Q: The target is a peptidyl-prolyl cis-trans isomerase from Candidatus Kaiserbacteria.

Target sequence: MATYERDALKAEGFHIRDVRYGKGKEAMSRSEVAMHYTLETISGTMIRDTRAAGDEPYAFTIGAGNTIPGMSIGMLGMREGGVRTLVIPPQYAYGDKVTTGIPKGEAMVFTVSLISVK

Starting nanobody, numbered sequentially along the chain: QVQLQESGGGLVQPGGSLRLSCAASGSTISDYVMGWYRQDPGKGRELVALILLRGSTYYAGSVKGRFTISRDNAKNTVYLEMSSLKPEDTAVYYCNARRYKSPFSADNFWGQGTQVTVSS

The predicted pose of the binder on its target:
Amino acid sequence: MATYERDALKAEGFHIRDVRYGKGKEAMSRSEVAMHYTLETISGTMIRDTRAAGDEPYAFTIGAGNTIPGMSIGMLGMREGGVRTLVIPPQYAYGDKVTTGIPKGEAMVFTVSLISVK
Amino acid sequence: QVQLQESGGGLVQPGGSLRLSCAASGSTISDYVMGWYRQDPGKGRELVALILLRGSTYYAGSVKGRFTISRDNAKNTVYLEMSSLKPEDTAVYYCNARRYKSPFSADNFWGQGTQVTVSS
Repeated sequence: MATYERDALKAEGFHIRDVRYGKGKEAMSRSEVAMHYTLETISGTMIRDTRAAGDEPYAFTIGAGNTIPGMSIGMLGMREGGVRTLVIPPQYAYGDKVTTGIPKGEAMVFTVSLISVK
Repeated sequence: QVQLQESGGGLVQPGGSLRLSCAASGSTISDYVMGWYRQDPGKGRELVALILLRGSTYYAGSVKGRFTISRDNAKNTVYLEMSSLKPEDTAVYYCNARRYKSPFSADNFWGQGTQVTVSS
């Protein structure tokens, strides 16, 4: 993702931070990916942790299906084995009416571990 | 439930322009994340453009600077203005409406598609 694209997203409160760069295949539009993730509030309250829950990695196709726009956009350019934190403001998710344990109008904080890219 | 109907596709020469329209009925488009997708034969649908609930837009890298998504809530219609068209833009273009229930669960509604062919 080009620097100007991240700057434009940042201006809307959408932050993308690579915690660890992966060395594997790059996730692009139409890539079939599998991931573990955590979802937290801005203050750090854990809402969901797929590893702690014993889940299989969550599989989906980037840019398709049922994933919120912020997830699909935020995962572009990740590589297999990477870890990325996404601060997704409401307009890139459910809008102002998000109610999944995140306070109304507050951003979602996802930390994504990209397990596989096909 | 929302119903979507695309129009405006056709045959155009390289470098030409087209405007696609997506008329919605049954629900107001202001409640949905609206998008345009395209599909080549034998491939899955590719995201082209999104217009988010508050009007922010996102474009695939292959079309950024050439395509513009917009919506007119009064007409309950979404548009894709395409310029500087290339043969690789040839595809069936689909309008999509999504209303999310959770980060990974949404109601998805699709139009029937409109063919865009860029050829000399």

A: Every structure here, and every gain, loss or lack of change, is computed rather than measured.

Q: The first design edits the binder's CDR2: Leu53 to Phe and Ser56 to His. Leu53 rests on target Tyr94, and Ser56 hydrogen-bonds to target Glu12. What happens?

A: The pair is predicted to be neutral, so the start remains the running best. Phe53 adds target Gly95, while His56 trades the hydrogen bond for contact with target Gln91. Gain and loss may cancel.

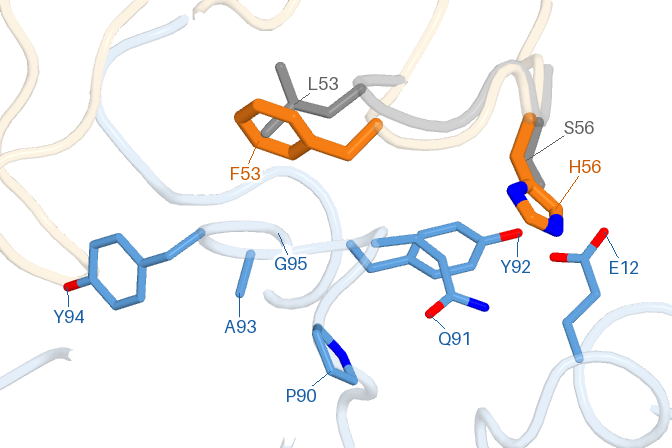
Leu53 to Phe and Ser56 to His near target Glu12, Gln91 and Tyr94, with old side chains gray, new ones orange and target residues blue. Dashes in these pictures mark polar contacts in a single prediction; the text counts only contacts that most of the models share.

Q: What about Leu53 to Phe with Val33 to Ile, where the CDR1 valine touches target Pro69?

A: This is predicted to bind better and becomes the running best. Ile33 stays on Pro69, and Phe53 spans target Gln91, Tyr94 and Gly95. Larger hydrophobic groups may fit more snugly, though neither edit is isolated.

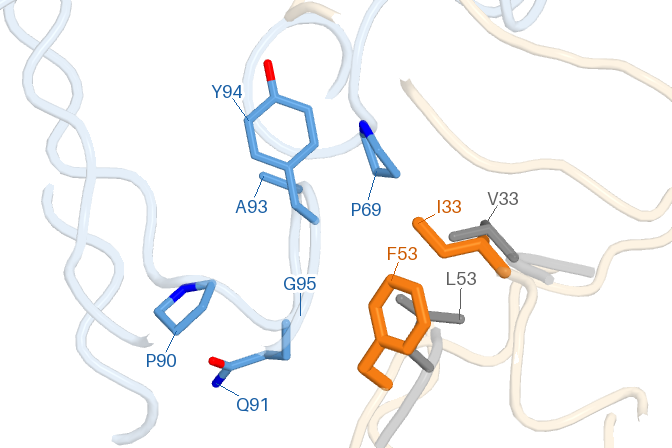
Leu53 to Phe and Val33 to Ile near target Pro69, Gln91 and Tyr94.

Q: Next come Leu52 to Gln and, in CDR3, Phe104 to Trp. Leu52 contacts target Pro69, Gln91 and Tyr92; Phe104 sits among target Met35, Tyr37, Tyr58, Thr67, Met71 and Phe110.

A: Predicted binding is far worse, and no reliable bound arrangement emerges. Glutamine may be too polar for its site, or tryptophan too bulky.

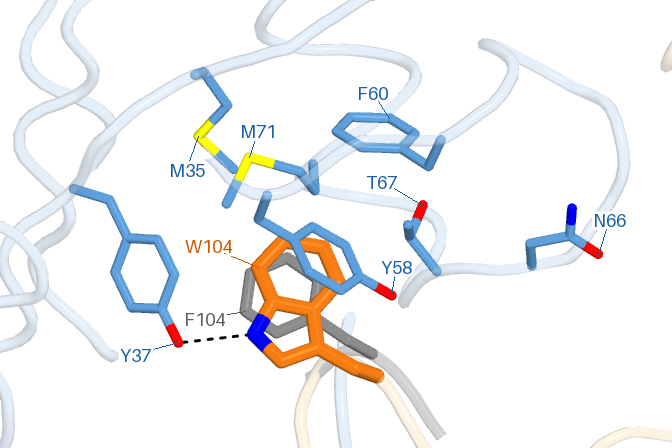
Phe104 to Trp among target Met35, Tyr37, Tyr58 and Met71.

Q: And Arg98 to Met with Tyr100 to Phe? These CDR3 residues hydrogen-bond to the target's backbone, both at Gly65 and Tyr100 also at Thr67.

A: The edits are predicted to be beneficial and are carried forward. Those bonds go, but Met98 still touches Gly65, and Phe100 lies against target Thr67, Ile68, Pro69 and Tyr94. The binder's framework Tyr37 and Leu47 now reach target Gly63 to Gly65, suggesting that nonpolar side chains let it settle closer.

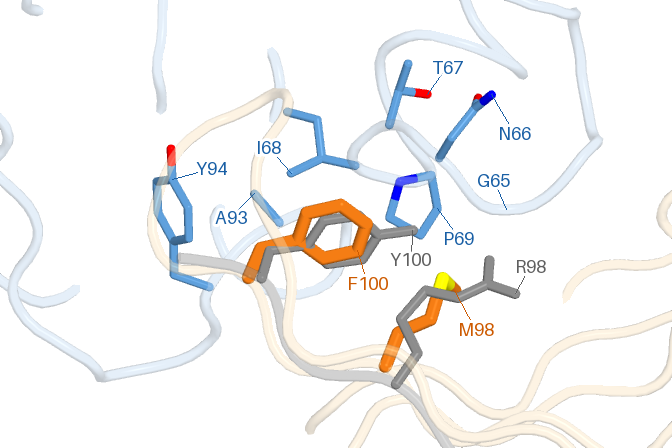
Arg98 to Met and Tyr100 to Phe along target Gly65 through Pro69.

Q: How do Phe53 to Val and Tyr58 to Val fare? Phe53 covers target Gln91, Tyr94 and Gly95, and the binder's Tyr58 leans on target Ile73.

A: They are predicted to bind much worse. Val58 touches target Tyr4, Ile73 and Tyr92, but Val53 has no lasting contact, and binder Leu52 leaves target Pro69. Valine is probably too short at one or both sites.

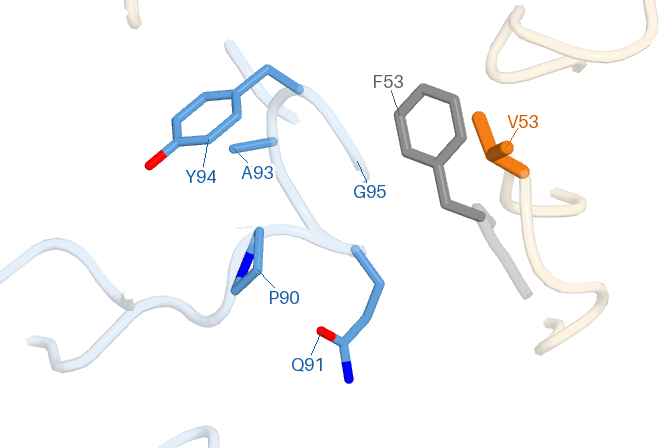
Phe53 to Val near target Gln91, Tyr94 and Gly95.

Q: Suppose Ser56 to His comes with Lys101 to Thr. Ser56 bonds to target Glu12, while Lys101, in CDR3, grazes target Tyr94 and Thr99.

A: Better binding is predicted, making this the running best. Here His56 keeps the Glu12 bond and adds target Gln91, which may explain the contrast with its earlier showing. Thr101 stays peripheral, but could contribute too.

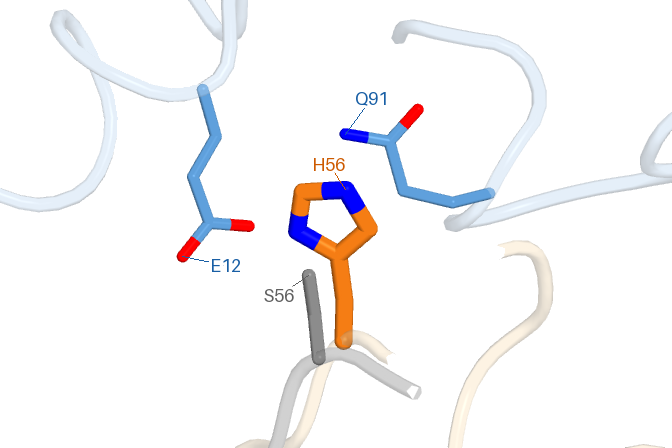
Ser56 to His beside target Glu12 and Gln91.

Q: What of Ile29 to Val and Arg99 to Gln? Ile29, in CDR1, has no stable target contact; Arg99, in CDR3, lies near the like-charged target Lys97.

A: The combination is predicted to be deleterious. Gln99 removes that charge pairing and only brushes Lys97, while Val29 makes no steady contact. The contacts don't explain the loss.

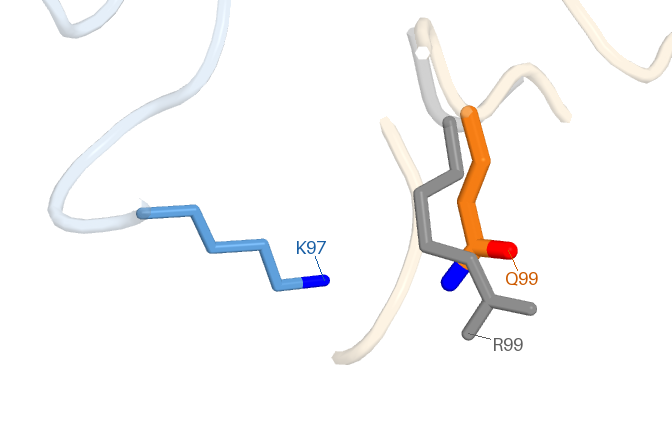
Arg99 to Gln beside target Lys97.

Q: Now Arg99 to Gln joins Met98 to Arg, replacing the methionine on target Gly65.

A: This design is predicted to bind far worse, with no dependable placement on the target. Restoring the charge at 98 may disturb the close fit, though there are no contacts to judge by.

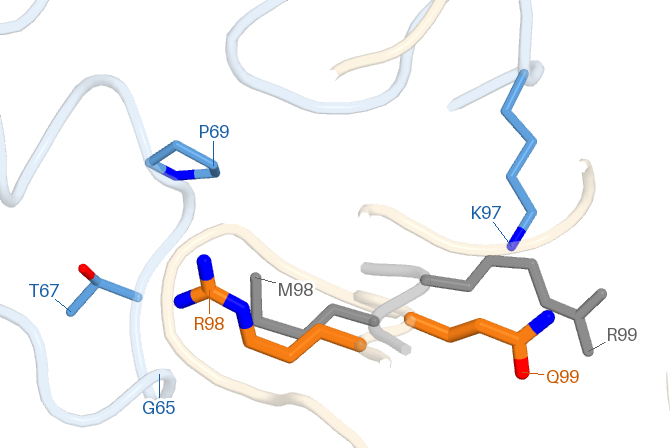
Met98 to Arg and Arg99 to Gln near target Gly65 and Lys97.

Q: And Met98 to Arg with Thr57 to Ile, at a CDR2 position that scarcely meets target Glu12?

A: The prediction is for worse binding. Ile57 remains marginal. Arg98 regains its hydrogen bond to target Gly65, but binder Asn108 loses its own, so the exchange may bring little benefit.

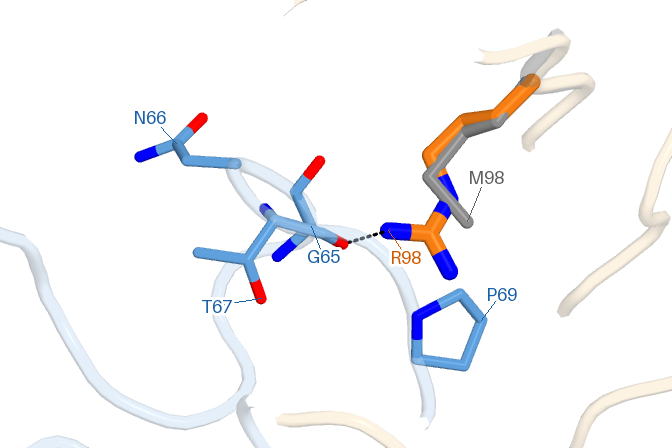
Met98 to Arg near target Gly65 and Asn66.

Q: What if Met98 to Arg accompanies Ile29 to Val, away from the interface?

A: That is predicted to be strongly deleterious. Arg98 again bonds to target Gly65, but the binder loses contacts with target Ala64, Pro69 and Pro90. The shared pattern points against arginine at 98, and Val29 may compound it by loosening CDR1.

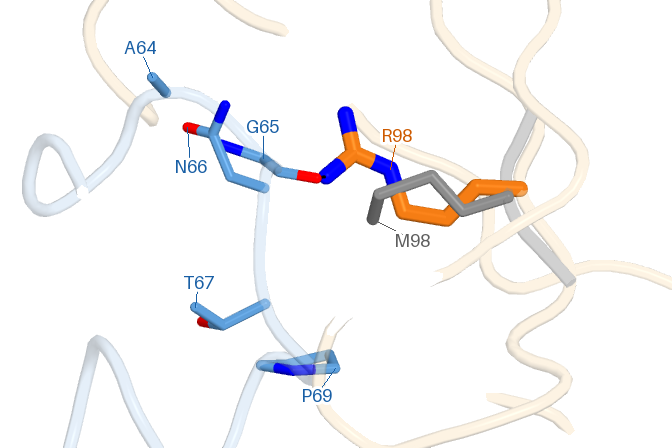
Met98 to Arg near target Ala64, Gly65 and Pro69.

Q: Consider Pro103 to Lys with Phe104 to Leu. Pro103 touches target Ile68 and Phe110 and shares a backbone hydrogen bond with Ile68; Phe104 fills the neighboring hydrophobic pocket.

A: Much worse binding is predicted. Lys103 retains only a backbone bond to target Tyr94, while Leu104 takes over the Ile68 bond and loses target Met35. The loop tip apparently shifts without its rigid proline and aromatic ring.

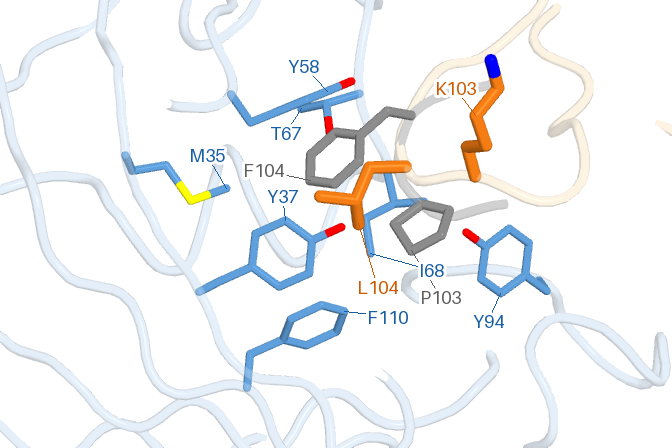
Pro103 to Lys and Phe104 to Leu near target Tyr37, Ile68 and Tyr94.

Q: How about Phe53 to Leu and Arg54 to Tyr? Phe53 lies along the target's Gln91 to Gly95 loop; Arg54 touches target Pro90 and forms a salt bridge with Asp96.

A: These are predicted to be neutral, and the running best stands. Leu53 covers less of the loop, but Tyr54 spreads across it and hydrogen-bonds to Asp96, perhaps compensating for the lost salt bridge.

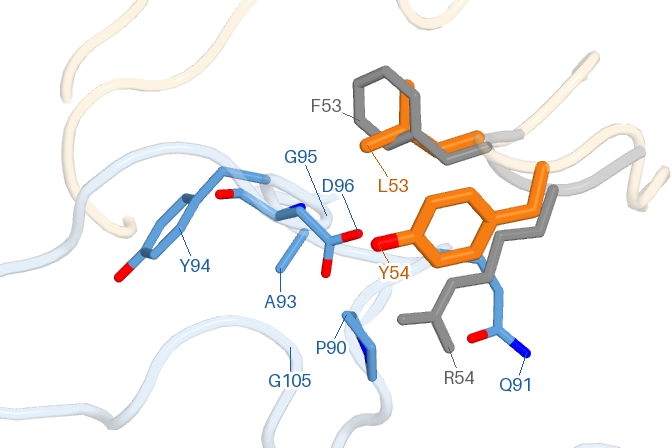
Phe53 to Leu and Arg54 to Tyr near target Gln91, Tyr94 and Asp96.

Q: Take Arg99 to Gln, beside target Lys97, with Ala106 to Gly, a CDR3 position without steady target contact.

A: The design is predicted to bind better and becomes the running best. Gln99 now rests against Lys97, and Met98 extends to target Thr67 and Pro69. Since Gln99 also appears in poorer designs, relief of repulsion may help only in some settings; Gly106, still making no contact, might let the loop adjust.

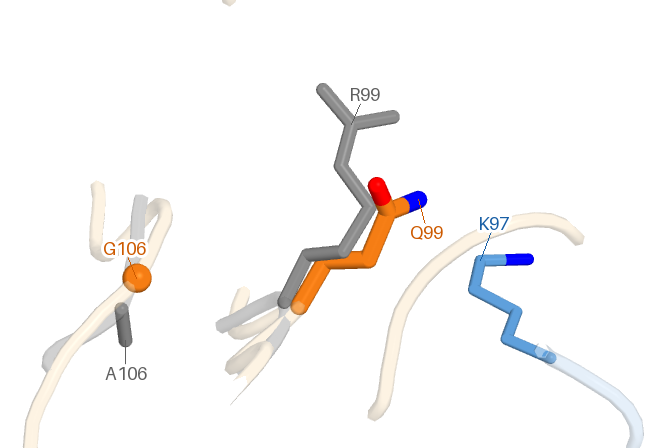
Arg99 to Gln and Ala106 to Gly, shown with target Lys97.

Q: What follows from Tyr58 to Ala and Phe104 to Trp? The binder's Tyr58 contacts target Ile73 and Tyr92, and Phe104's pocket now includes target Phe60.

A: They are predicted to be highly deleterious. Trp104 keeps the pocket contacts and hydrogen-bonds to target Tyr37, but Ala58 touches only target Tyr4, and binder Leu52 slips off target Pro69. Losing the tyrosine ring or crowding the pocket could be responsible.

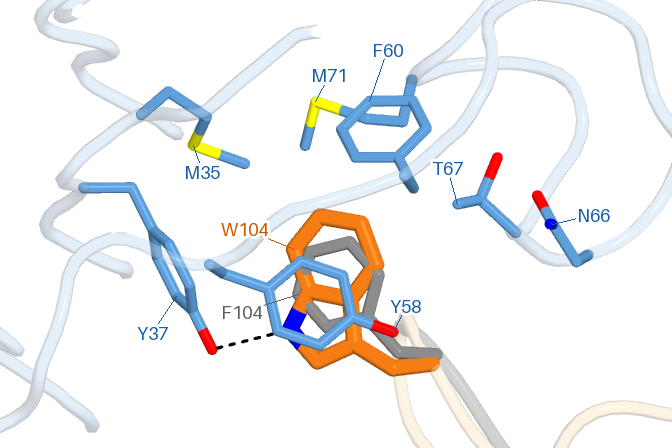
Phe104 to Trp among target Tyr37, Tyr58, Phe60 and Met71.

Q: And Arg54 to Leu with Ser102 to Ile? Arg54 pairs with target Asp96, while Ser102, in CDR3, skims target Ile68 and Tyr94.

A: Binding is predicted to be worse. Ile102 gains nothing, and Leu54 loses steady contact. Unlike tyrosine, leucine cannot hydrogen-bond to Asp96, a likely reason for the decline.

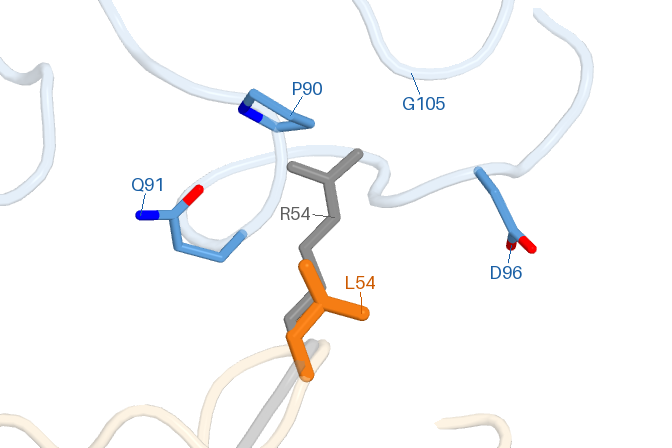
Arg54 to Leu near target Pro90 and Asp96.

Q: What about Leu50 to Phe, in CDR2 against target Pro69, with Pro103 to Glu, against target Ile68 and Phe110?

A: The pair is predicted to bind far worse. Phe50 adds target Ile73, and Glu103 forms hydrogen bonds to target Tyr37 and Tyr94 and a salt bridge with Arg48. Yet binder Arg45, Glu46 and Phe53 lose interactions. Burying a charge may be costly, or the larger Phe50 may displace the binder.

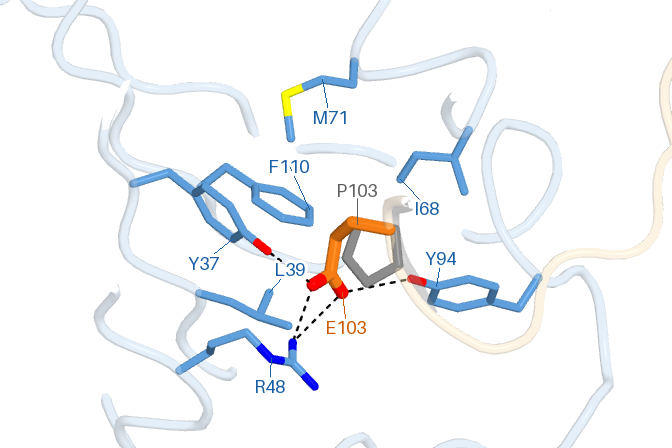
Pro103 to Glu near target Tyr37, Arg48 and Tyr94.

Q: How do Phe100 to Trp and Phe104 to Tyr compare? Phe100 lies on target Asn66, Thr67 and Ile68, and Phe104 occupies its pocket.

A: Little change in binding is predicted, so neither is kept. Trp100 adds target Tyr94 and a bond to the Thr67 backbone, whereas Tyr104 retains only target Tyr37 and Tyr58. One edit may offset the other.

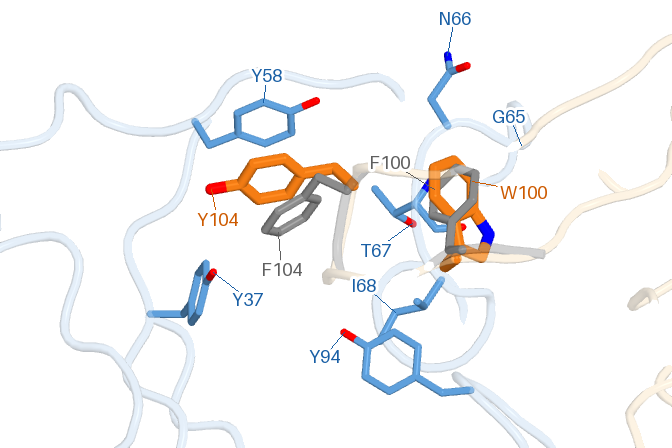
Phe100 to Trp and Phe104 to Tyr near target Tyr37, Tyr58, Thr67 and Tyr94.

Q: Which design is best overall?

A: The one carrying Val33 to Ile, Leu53 to Phe, Ser56 to His, Arg98 to Met, Arg99 to Gln, Tyr100 to Phe, Lys101 to Thr and Ala106 to Gly. It is predicted to bind far better than the start, with a confidently modelled interface.

Its sequence: QVQLQESGGGLVQPGGSLRLSCAASGSTISDYIMGWYRQDPGKGRELVALILFRGHTYYAGSVKGRFTISRDNAKNTVYLEMSSLKPEDTAVYYCNAMQFTSPFSGDNFWGQGTQVTVSS

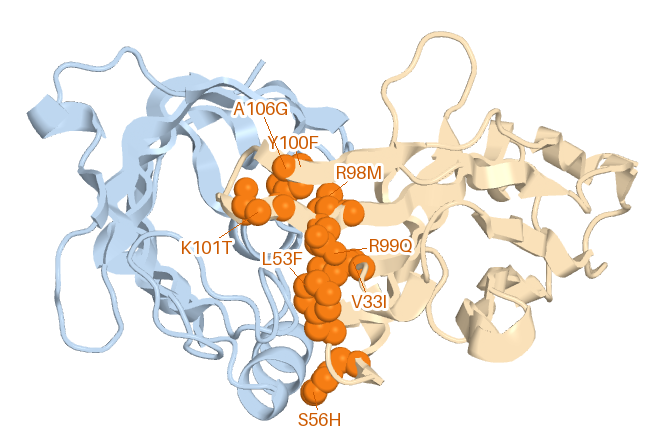
The final complex, with the target pale blue, the binder pale orange and changed side chains as orange spheres.

Q: What does this target want from a binder?

A: The predictions favor Pro103 and an aromatic residue at 104, with phenylalanine reaching across the target's hydrophobic pocket. They favor uncharged Met98 and an aromatic 100 along target Gly65 to Pro69, and hydrophobic residues at 33, 50 and 52 around Pro69. In CDR2, they favor phenylalanine or leucine at 53, arginine or tyrosine at 54 to engage target Asp96, His56 bonding to target Glu12, and Tyr58 on target Ile73.

With the caution that all edits come in pairs, the predictions disfavor arginine at 98, charges at 103, tryptophan at 104, leucine at 54, glutamine at 52, and small residues at 29, 53 and 58. Added hydrogen bonds seem a poor trade when the surrounding fit suffers.